# Charge and Shape at a Mixed Basic and Aromatic Site: A Nanobody against a DUF5405 Domain-Containing Protein

## The site and the starting nanobody

A binder for this site has to satisfy two kinds of chemistry at once. The target, a DUF5405 domain-containing protein from Morganellaceae, presents three basic side chains, Lys38, Arg41 and Arg66, which call for acidic partners. Between and beside them lie Tyr10, Ile36 and Tyr43, which offer aromatic and nonpolar surface, and a loop containing Leu3, Asp4 and Pro5. A side chain that suits one patch may be wrong for its neighbor a few ångströms away.

Target sequence: MTLDPKDGVYISGTAFAIQRHVDEDSKAVQWRLLQINKLARCYELVCCHSDPWLLAIELTSYHVNRVKGKGIKSLDVYRQTVDVISRRCETAINALRPETLGGALNV

The starting binder is a nanobody, numbered here sequentially along its chain rather than by an antibody scheme.

Starting nanobody: EVQLQASGGGLVQAGGSLRLSCAASRSLFDFVIYGWYRQAPGKQRELVASITSDGDTDYPDSVKGRFAISRDNAENTVYLQMNSLKPEDTAVYYCNTWGNYGRDFWGQGTQVTVSS

Co-folded model of the target and the binder:
């Protein structure tokens, strides 16, 4: 699939993107984690959750494991990886939430 | 808009080496895939190296072990180191990026000629 800037944001420095999909009929929101398939040059669905912070946790874990897989043994590098990836995920998630944050609802 | 400029081509003897450079004019967008392609006369353009923004590389068997792609994010430049060159490597070499929203950007080609 291709990424639509109306509902999806690429996560800088990774091979991943986040999409906020709203079902037209039910209005249910599904947050999707997408990964690039470099041979096919497309995004593929990895997982989805109703809570976007679960996607941020999964992506952060993936990148820490990737650093370990390269043989890097440094708490500072692990800490920096968590910080960079989680902040980029937060920026993407917040950019995709205009409906829930656009003007406070009075209760 | 991103502009790509490939350079470093030339004439080289078989067994020799060349290093190609692909400079981006600037980047406000992350690119997901950087690639080097080549096209010989009468042939279709073929991939010879790719690197993703997270550092994974891929090569076809015809160049594996001889070519190495790398990137320098501070300089907005992608490199192709070509070693043990053969006459069949003679082609115009192009750099390409595939963007985060599925858009391709292509550079001008640079000629590589390998003589026997």
């Amino acid at each position: 699939m291709t990424l639509d800037p109306k509902d999806g944001v690429y996560i800088s420095g990774t091979a991943f993107a986040i999409q906020r999909h709203v079902d037209e009929d039910s209005k249910a929101v599904q947050w999707r984690l997408l990964q690039i398939n470099k041979l096919a040059r497309c995004y593929e669905l990895v997982c989805c959750h109703s809570d976007p912070w679960l996607l941020a946790i999964e992506l952060t874990s993936y990148h820490v494991n990737r650093v370990k897989g390269k043989g890097i043994k440094s708490l500072d590098v692990y800490r920096q990886t968590v910080d960079v990836i989680s902040r980029r995920c937060e920026t993407a998630i917040n950019a995709l939430r205009p409906e829930t944050l656009g003007g406070a609802l009075n209760v | 808009e991103v502009q790509l400029q490939a350079s470093g081509g030339g004439l080289v003897q078989a067994g020799g080496s060349l290093r190609l450079s692909c400079a981006a004019s600037r980047s406000l967008f992350d690119f997901v895939i950087y690639g080097w392609y080549r096209q010989a006369p009468g042939k279709q353009r073929e991939l010879v190296a790719s690197i993703t923004s997270d550092g994974d590389t891929d090569y076809p068997d015809s160049v594996k072990g001889r070519f190495a792609i790398s990137r320098d994010n501070a300089e907005n430049t992608v490199y192709l180191q070509m070693n043990s060159l053969k006459p069949e490597d003679t082609a115009v070499y192009y750099c390409n990026t595939w963007g985060n929203y599925g858009r391709d950007f292509w550079g001008q080609g640079t000629q590589v000629t390998v003589s026997s």

In its modelled complex, CDR1 places Val32 and Ile33 against the target's Ile36. CDR2 brings Asp54 to Arg66 and Asp56 to Lys38, both as salt bridges. CDR3 lays Trp98 and Tyr101 on the target's surface and pairs Asp104 with Arg41. Structures and outcomes alike are computed, not measured: the effects described are what a structure prediction model expects, and real binding may differ.

## Strand, loop and helix contacts around Tyr10

The first design makes the replacement Trp98Asp in CDR3, and it is predicted to impair binding. In the template, which is still the starting nanobody, Trp98 lies against the target's Ile36, Arg41, Cys42 and Tyr43. With Asp98 the model finds no reliable arrangement of the complex. A likely reason is that a small, charged side chain cannot replace the nonpolar surface that Trp98 offers to Ile36, even with Arg41 nearby. The template is unchanged.

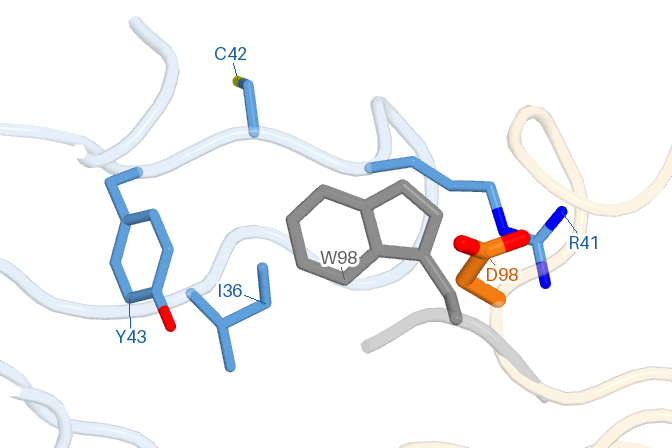
Trp98Asp, laid onto the earlier design's pose, with the old side chain in gray, the new one in orange and target residues Ile36, Arg41, Cys42 and Tyr43 in blue. Only one of the repeated predictions is pictured each time, with dashes for its possible hydrogen bonds; the text follows the consensus of the predictions, so the two can differ.

Phe29Asp, in CDR1, is the next replacement, and computed binding goes up. Phe29 has no lasting contact with the target, whereas Asp29 comes just within reach of the target's Tyr10 and Ser12. An acidic side chain probably suits this polar edge better than an exposed aromatic ring, although the new contacts are faint and the salt bridge from Asp56 to Lys38 is lost. Asp29 is carried forward in the new template.

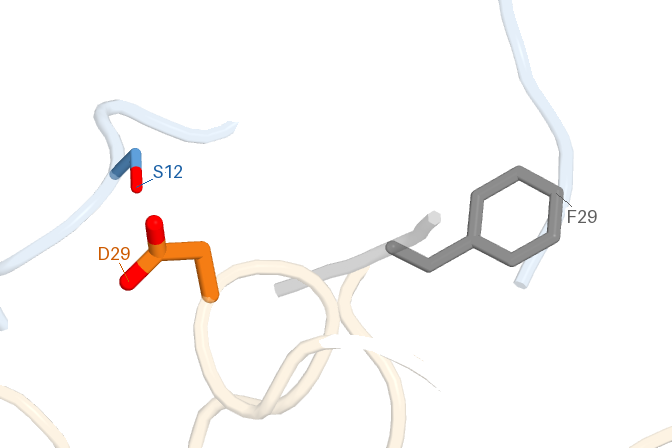
Phe29Asp, with the old binder laid onto the new pose and the target's Ser12 drawn.

A triple replacement follows, Ser53Thr/Asp54Gly in CDR2 with Phe105Trp in CDR3, and it ranks far worse. In the template, Ser53 hydrogen-bonds to the target's Tyr10 and, through its side chain, to the backbone of Thr14. Asp54 holds Arg66 by a salt bridge and a hydrogen bond from its own backbone. Phe105 makes no lasting contact. The variant has no dependable modelled pose. Losing the negative charge opposite Arg66 is a plausible cause, but the three changes cannot be separated. The template stays as it was.

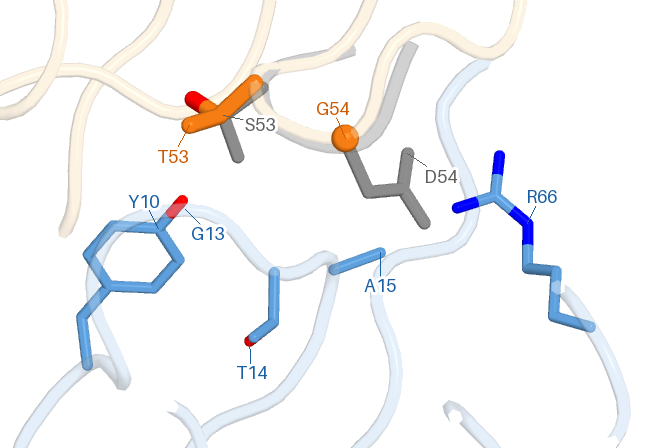
Asp54Gly and Ser53Thr, laid onto the earlier design's pose, with target residues Tyr10, Gly13, Thr14, Ala15 and Arg66.

In the design Asp29Phe/Trp98Phe, CDR1 regains its original phenylalanine while CDR3 exchanges one aromatic for another; predicted affinity falls. Phe29 only grazes Tyr10, Ser12 and Gly13. Phe98 still covers Ile36 and Arg41 but no longer reaches Cys42 or Tyr43, as might be expected of a smaller ring. Asp56 switches its salt bridge from Arg66 to Lys38, and Tyr101 loses Asp4. The share of each replacement is unknown, and both are dropped.

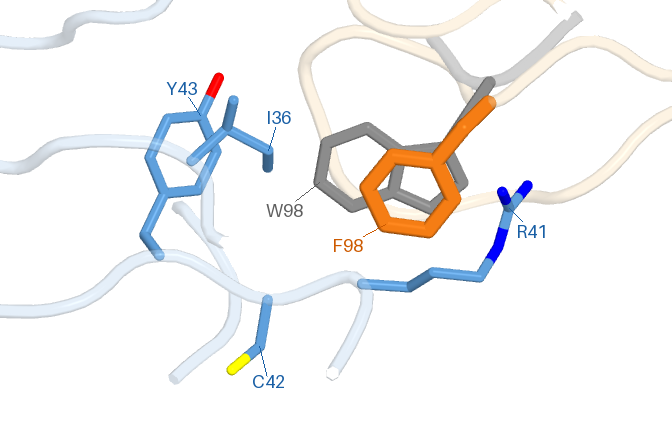
Trp98Phe, with target residues Ile36, Arg41, Cys42 and Tyr43.

Two CDR3 positions change together in Trp98Leu/Asn100Ser, and this design ranks better. Leu98 keeps only Arg41 of the four residues that Trp98 covered. Ser100 retains what Asn100 had: contact with Tyr10 and a hydrogen bond from its backbone to Tyr43. Ile33 gains contact with Arg41, while framework Tyr37 loses its hydrogen bond to the same residue. The contact list shrinks overall, so it does not explain the predicted gain; perhaps the smaller side chains fit with less crowding. Leu98 and Ser100 join Asp29 in the template.

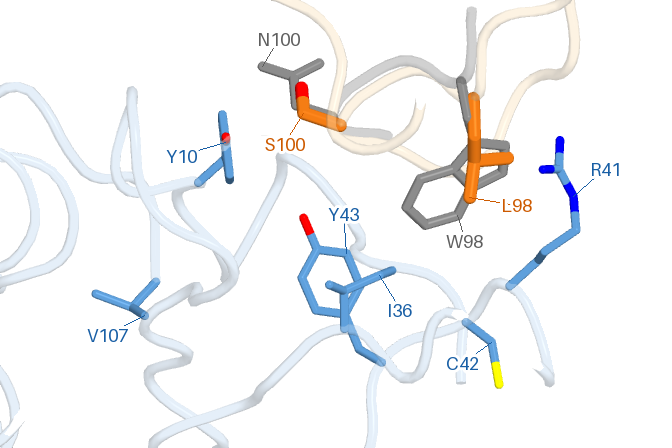
Asn100Ser and Trp98Leu, with target residues Tyr10, Ile36, Arg41, Cys42, Tyr43 and Val107.

## The Leu3 loop and the rim of CDR3

The design Tyr34Met/Ser53Gly/Tyr101Phe touches all three CDRs, and its predicted binding is stronger. Residue 34 has no lasting target contact before or after. Gly53 gives up the serine's hydrogen bonds to Tyr10 and the backbone of Thr14, keeping only a light touch there. Phe101 still lies on Leu3, Asp4 and Pro5 but loses the tyrosine's hydrogen bond to the backbone of Gly8. Since hydrogen bonds disappear, the contacts do not account for the improvement, nor do they show which replacement matters. All three enter the template.

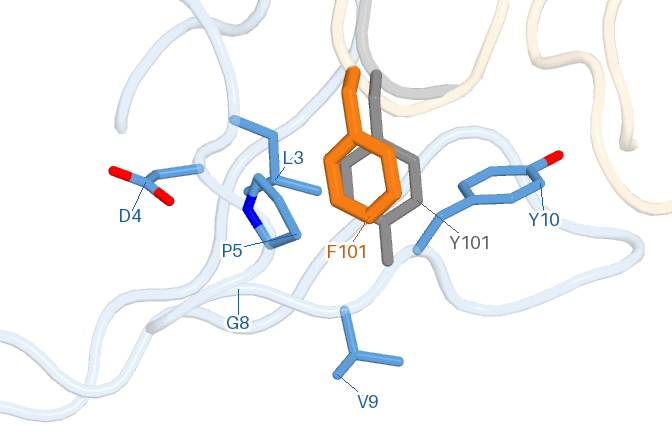
Tyr101Phe, with target residues Leu3, Asp4, Pro5, Gly8, Val9 and Tyr10.

With Arg103Glu, a charge is reversed in CDR3, and predicted affinity is essentially unchanged. Neither Arg103 nor Glu103 makes a lasting contact with the target, which fits the flat result. The hydrogen bond from the backbone of Asp54 to Arg66 is lost, with no visible penalty overall. The template keeps Arg103.

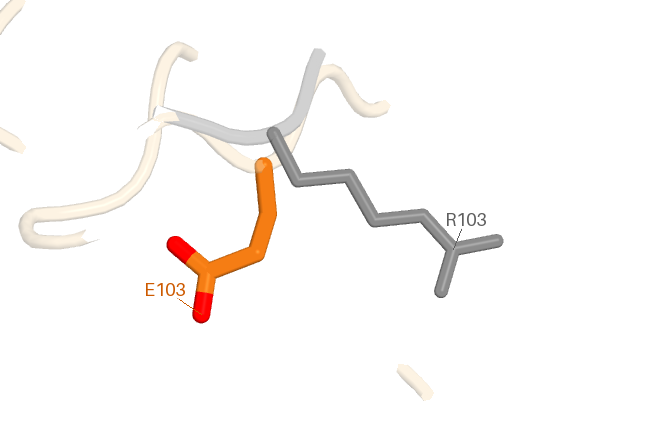
Arg103Glu, where no target residue is close enough to be drawn.

## Ile36 and its basic neighbors

Ile33Ser, a single replacement in CDR1, is predicted to impair binding severely. Ile33 rests against the target's Ile36 and Arg41; Ser33 makes no lasting contact with either. The likely reason is the loss of nonpolar bulk, since a short polar side chain offers Ile36 little to bury against. Ile33 remains in the template.

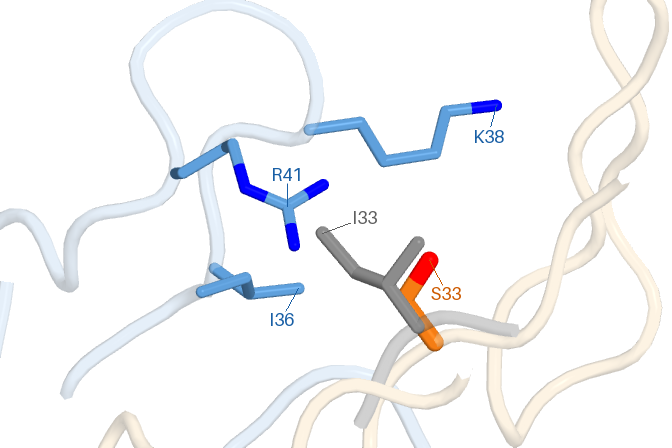
Ile33Ser, with target residues Ile36, Lys38 and Arg41.

Asp56Ile/Leu98Met/Ser100Pro combines one CDR2 replacement with two in CDR3, and computed binding goes down sharply. The template has Asp56 in a salt bridge with Lys38, Leu98 against Arg41, and Ser100 on Tyr10 with its backbone bonded to Tyr43. None of this survives in a trustworthy pose. Isoleucine cannot answer the charge of Lys38, which may contribute, but the design does not isolate it. The template is retained.

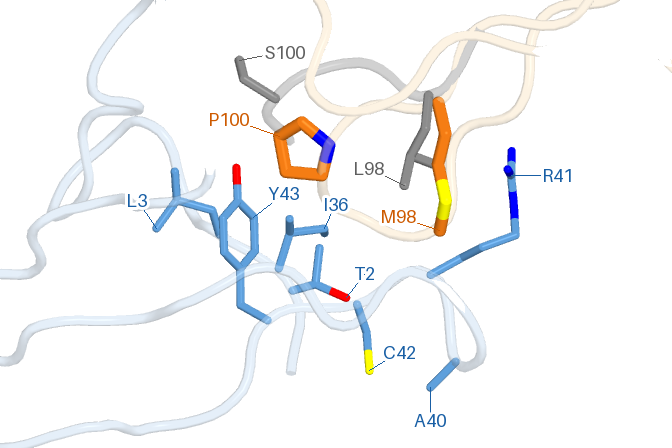
Ser100Pro and Leu98Met, laid onto the earlier design's pose, with target residues Thr2, Leu3, Ile36, Ala40, Arg41, Cys42 and Tyr43.

Ile33Gly/Asp54Asn/Leu98Phe also spans the three CDRs, and it too ranks far worse, again without a pose the model supports. Ile33 had covered Ile36 and Arg41, Asp54 had been paired with Arg66, and Leu98 had lain on Arg41. Glycine removes a nonpolar side chain and asparagine removes a charge; either loss could hurt, and the result cannot be divided between them and Phe98. No replacement is kept.

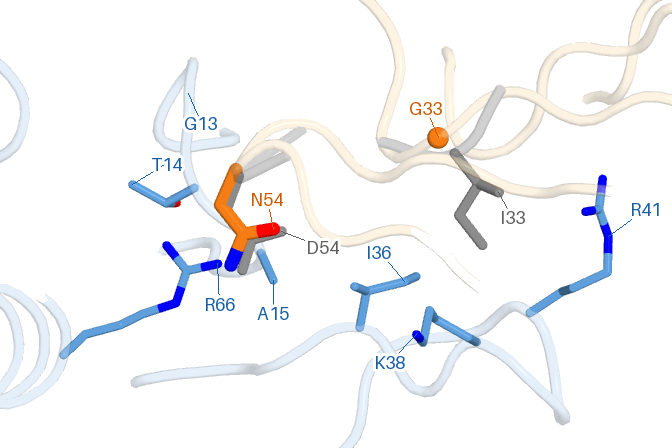
Asp54Asn and Ile33Gly, laid onto the earlier design's pose, with target residues Gly13, Thr14, Ala15, Ile36, Lys38, Arg41 and Arg66.

## Tyr10, Tyr43 and the N-terminal loop

Ser100Asn restores the original CDR3 residue by itself, and predicted binding is weaker. Asn100 makes the same listed contacts as Ser100, lying on Tyr10 and bonding through its backbone to Tyr43. The contacts therefore offer no explanation; the larger side chain may simply fit less well. Ser100 stays.

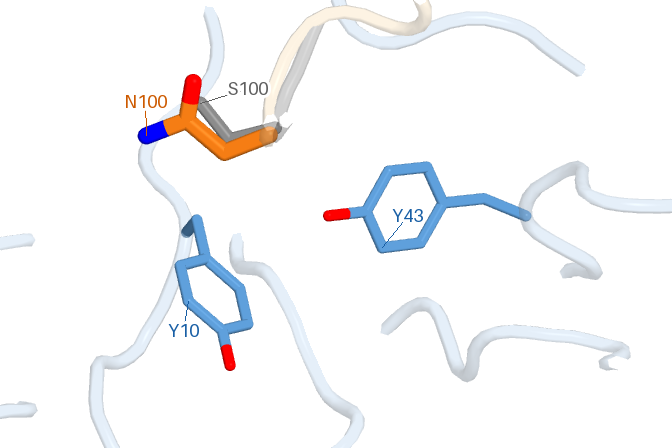
Ser100Asn, with target residues Tyr10 and Tyr43.

The replacements Gly53Leu/Asp56Glu/Phe101Leu are tested together, and predicted affinity falls steeply. Gly53 only skims Tyr10, Gly13 and Thr14, Asp56 pairs with Lys38, and Phe101 lies on Leu3, Asp4 and Pro5. The variant yields no convincing pose. Glu56 preserves the negative charge, so loss of charge cannot be the reason here; added bulk at 53 or the missing aromatic ring at 101 might be. The template does not change.

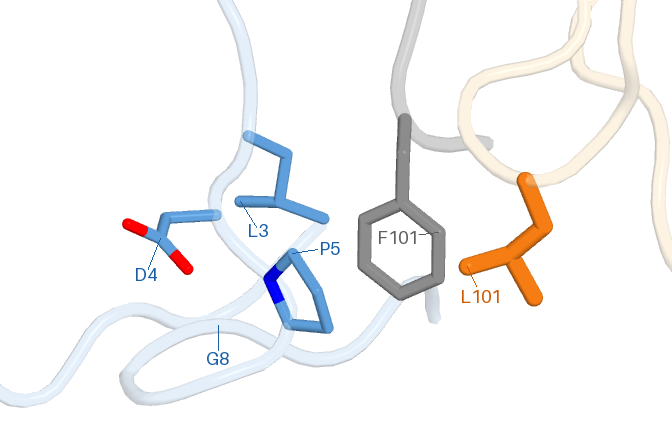
Phe101Leu, laid onto the earlier design's pose, with target residues Leu3, Asp4, Pro5 and Gly8.

In Asp29Ser/Ser100Leu, one polar residue replaces another in CDR1 while CDR3 gains a nonpolar side chain, and the design ranks far worse. The binder moves to a different placement. Asp29 had a hydrogen bond to the target's Ser12; Ser29 now brushes the target's Leu54 and Ile57. Leu100 leaves Tyr10 and Tyr43 for the target's Trp53, Ala56, Ile57 and Ser86. Leucine's preference for nonpolar surroundings may favor this shift, though Ser29 could also contribute. Both are rejected.

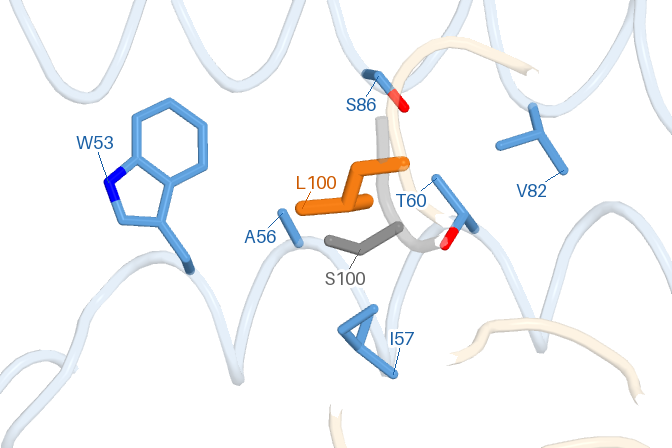
Ser100Leu, with the old binder laid onto the new pose and target residues Trp53, Ala56, Ile57, Thr60, Val82 and Ser86.

Phe31Leu/Ile33Leu/Gly53Ser is predicted to impair binding by a large margin. Leu31 loses a slight touch on Tyr10, and Leu33 trades Ile36 and Arg41 for Lys38. Ser53 regains a hydrogen bond to Tyr10 and lies against Gly13 and Thr14. The backbone of Asp29 gains hydrogen bonds to Tyr10 and Gly13, yet the design still suffers. The displaced nonpolar contact at 33 may outweigh these gains, but the changes are not separated. The template holds.

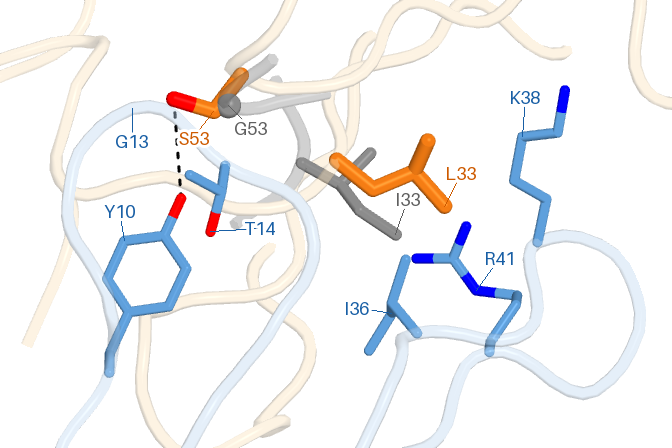
Gly53Ser and Ile33Leu, with target residues Tyr10, Gly13, Thr14, Ile36, Lys38 and Arg41.

Phe101Trp enlarges the aromatic side chain over the N-terminal loop, and computed binding goes down. Trp101 keeps Leu3, Asp4 and Pro5 and adds Gly8, so contact alone would suggest the opposite. The extra bulk may be poorly accommodated. Phe101 is retained.

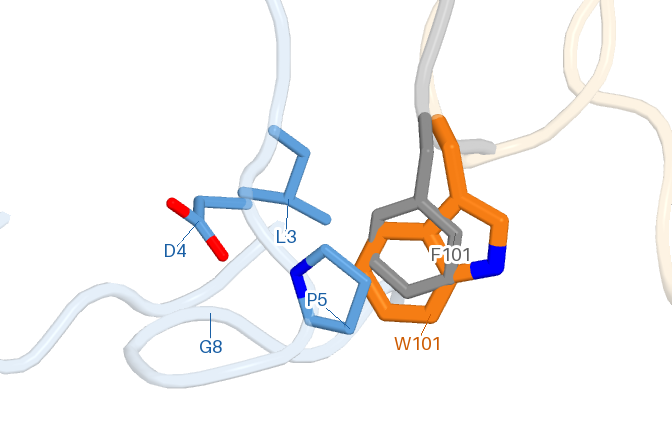
Phe101Trp, with target residues Leu3, Asp4, Pro5 and Gly8.

Asp29His/Gly53Phe/Gly102Lys places larger side chains at three positions, and it ranks far worse. Asp29 had been bonded to Ser12, Gly53 had lightly met Tyr10, Gly13 and Thr14, and Gly102 had just reached Thr2. No reliable pose emerges. Crowding where glycine had sat is one possible cause, but none of the three can be singled out. The template stands.

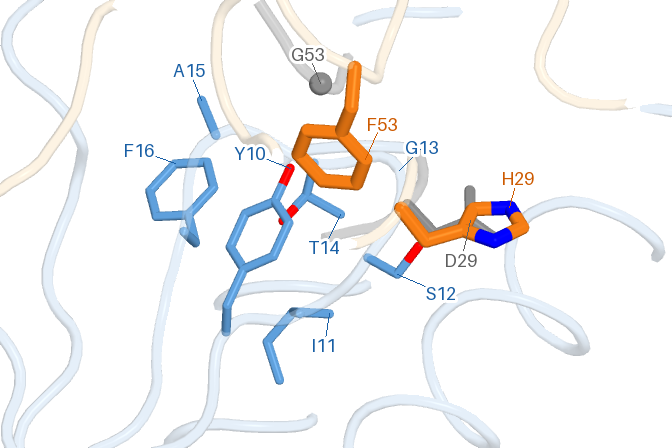
Gly53Phe and Asp29His, laid onto the earlier design's pose, with target residues Tyr10, Ile11, Ser12, Gly13, Thr14, Ala15 and Phe16.

## The Lys38 and Arg41 contacts

Thr52Ser/Asp104Phe pairs a small trim in CDR2 with the loss of an acid in CDR3, and predicted binding is far weaker. Thr52 lies against Lys38, and Asp104 forms a salt bridge with Arg41; the variant has no pose worth trusting. Phenylalanine cannot neutralize Arg41, which probably matters, though Ser52 may add to the damage. Neither replacement is adopted.

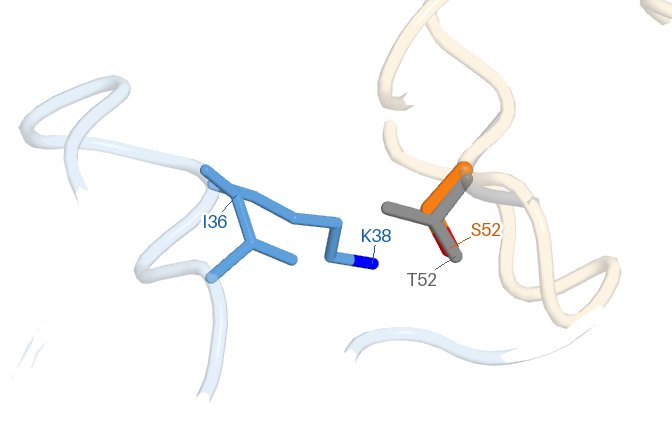
Thr52Ser, with target residues Ile36 and Lys38.

The best design is thus the template carrying Phe29Asp, Tyr34Met, Ser53Gly, Trp98Leu, Asn100Ser and Tyr101Phe. Its predicted binding is far stronger than that of the starting nanobody, and its modelled interface is confident.

Final nanobody: EVQLQASGGGLVQAGGSLRLSCAASRSLDDFVIMGWYRQAPGKQRELVASITGDGDTDYPDSVKGRFAISRDNAENTVYLQMNSLKPEDTAVYYCNTLGSFGRDFWGQGTQVTVSS

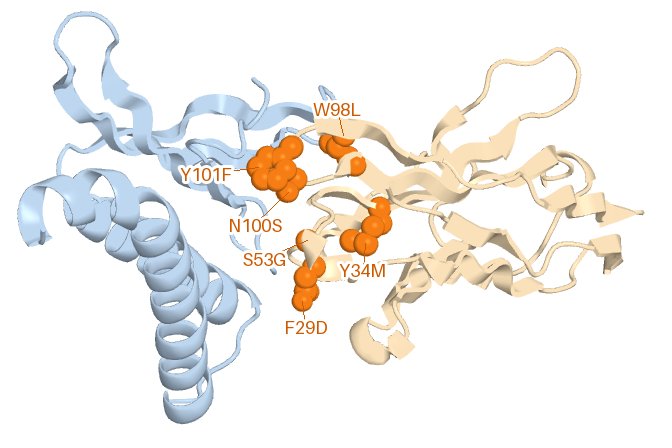
The whole final complex, with the target in pale blue, the binder in pale orange and the side chains that differ from the start as orange spheres.

## What this target wants from a binder

The predictions favor a nonpolar side chain at binder position 33, facing the target's Ile36 and Arg41. Isoleucine is the best tried: serine alone is very costly, and designs containing glycine or leucine also fail, though with other changes present.

They also favor acids opposite the basic residues: Asp54 for Arg66, Asp56 for Lys38 and Asp104 for Arg41. Every design that replaces one of them ranks far worse, but always alongside other replacements. The failure of the design with Glu56 leaves open whether charge alone is enough. At position 29, aspartate near Ser12 is preferred to phenylalanine; serine and histidine appear only in failing combinations.

In CDR3, the better choices are compact. Serine at 100 outranks asparagine in a direct comparison, and phenylalanine at 101 outranks tryptophan over Leu3, Asp4 and Pro5. At 98, aspartate is to be avoided; leucine arrives in an improved design, but its own contribution is unproven. Glycine at 53 is likewise accepted as part of a favorable set, and no design that enlarges it ranks better. Position 103, away from the target, tolerates a reversal of charge.

The broader lesson is that more contacts do not guarantee a better prediction. This site appears to reward matched charge, a well-placed nonpolar residue at 33 and restrained size near Tyr10 and the N-terminal loop.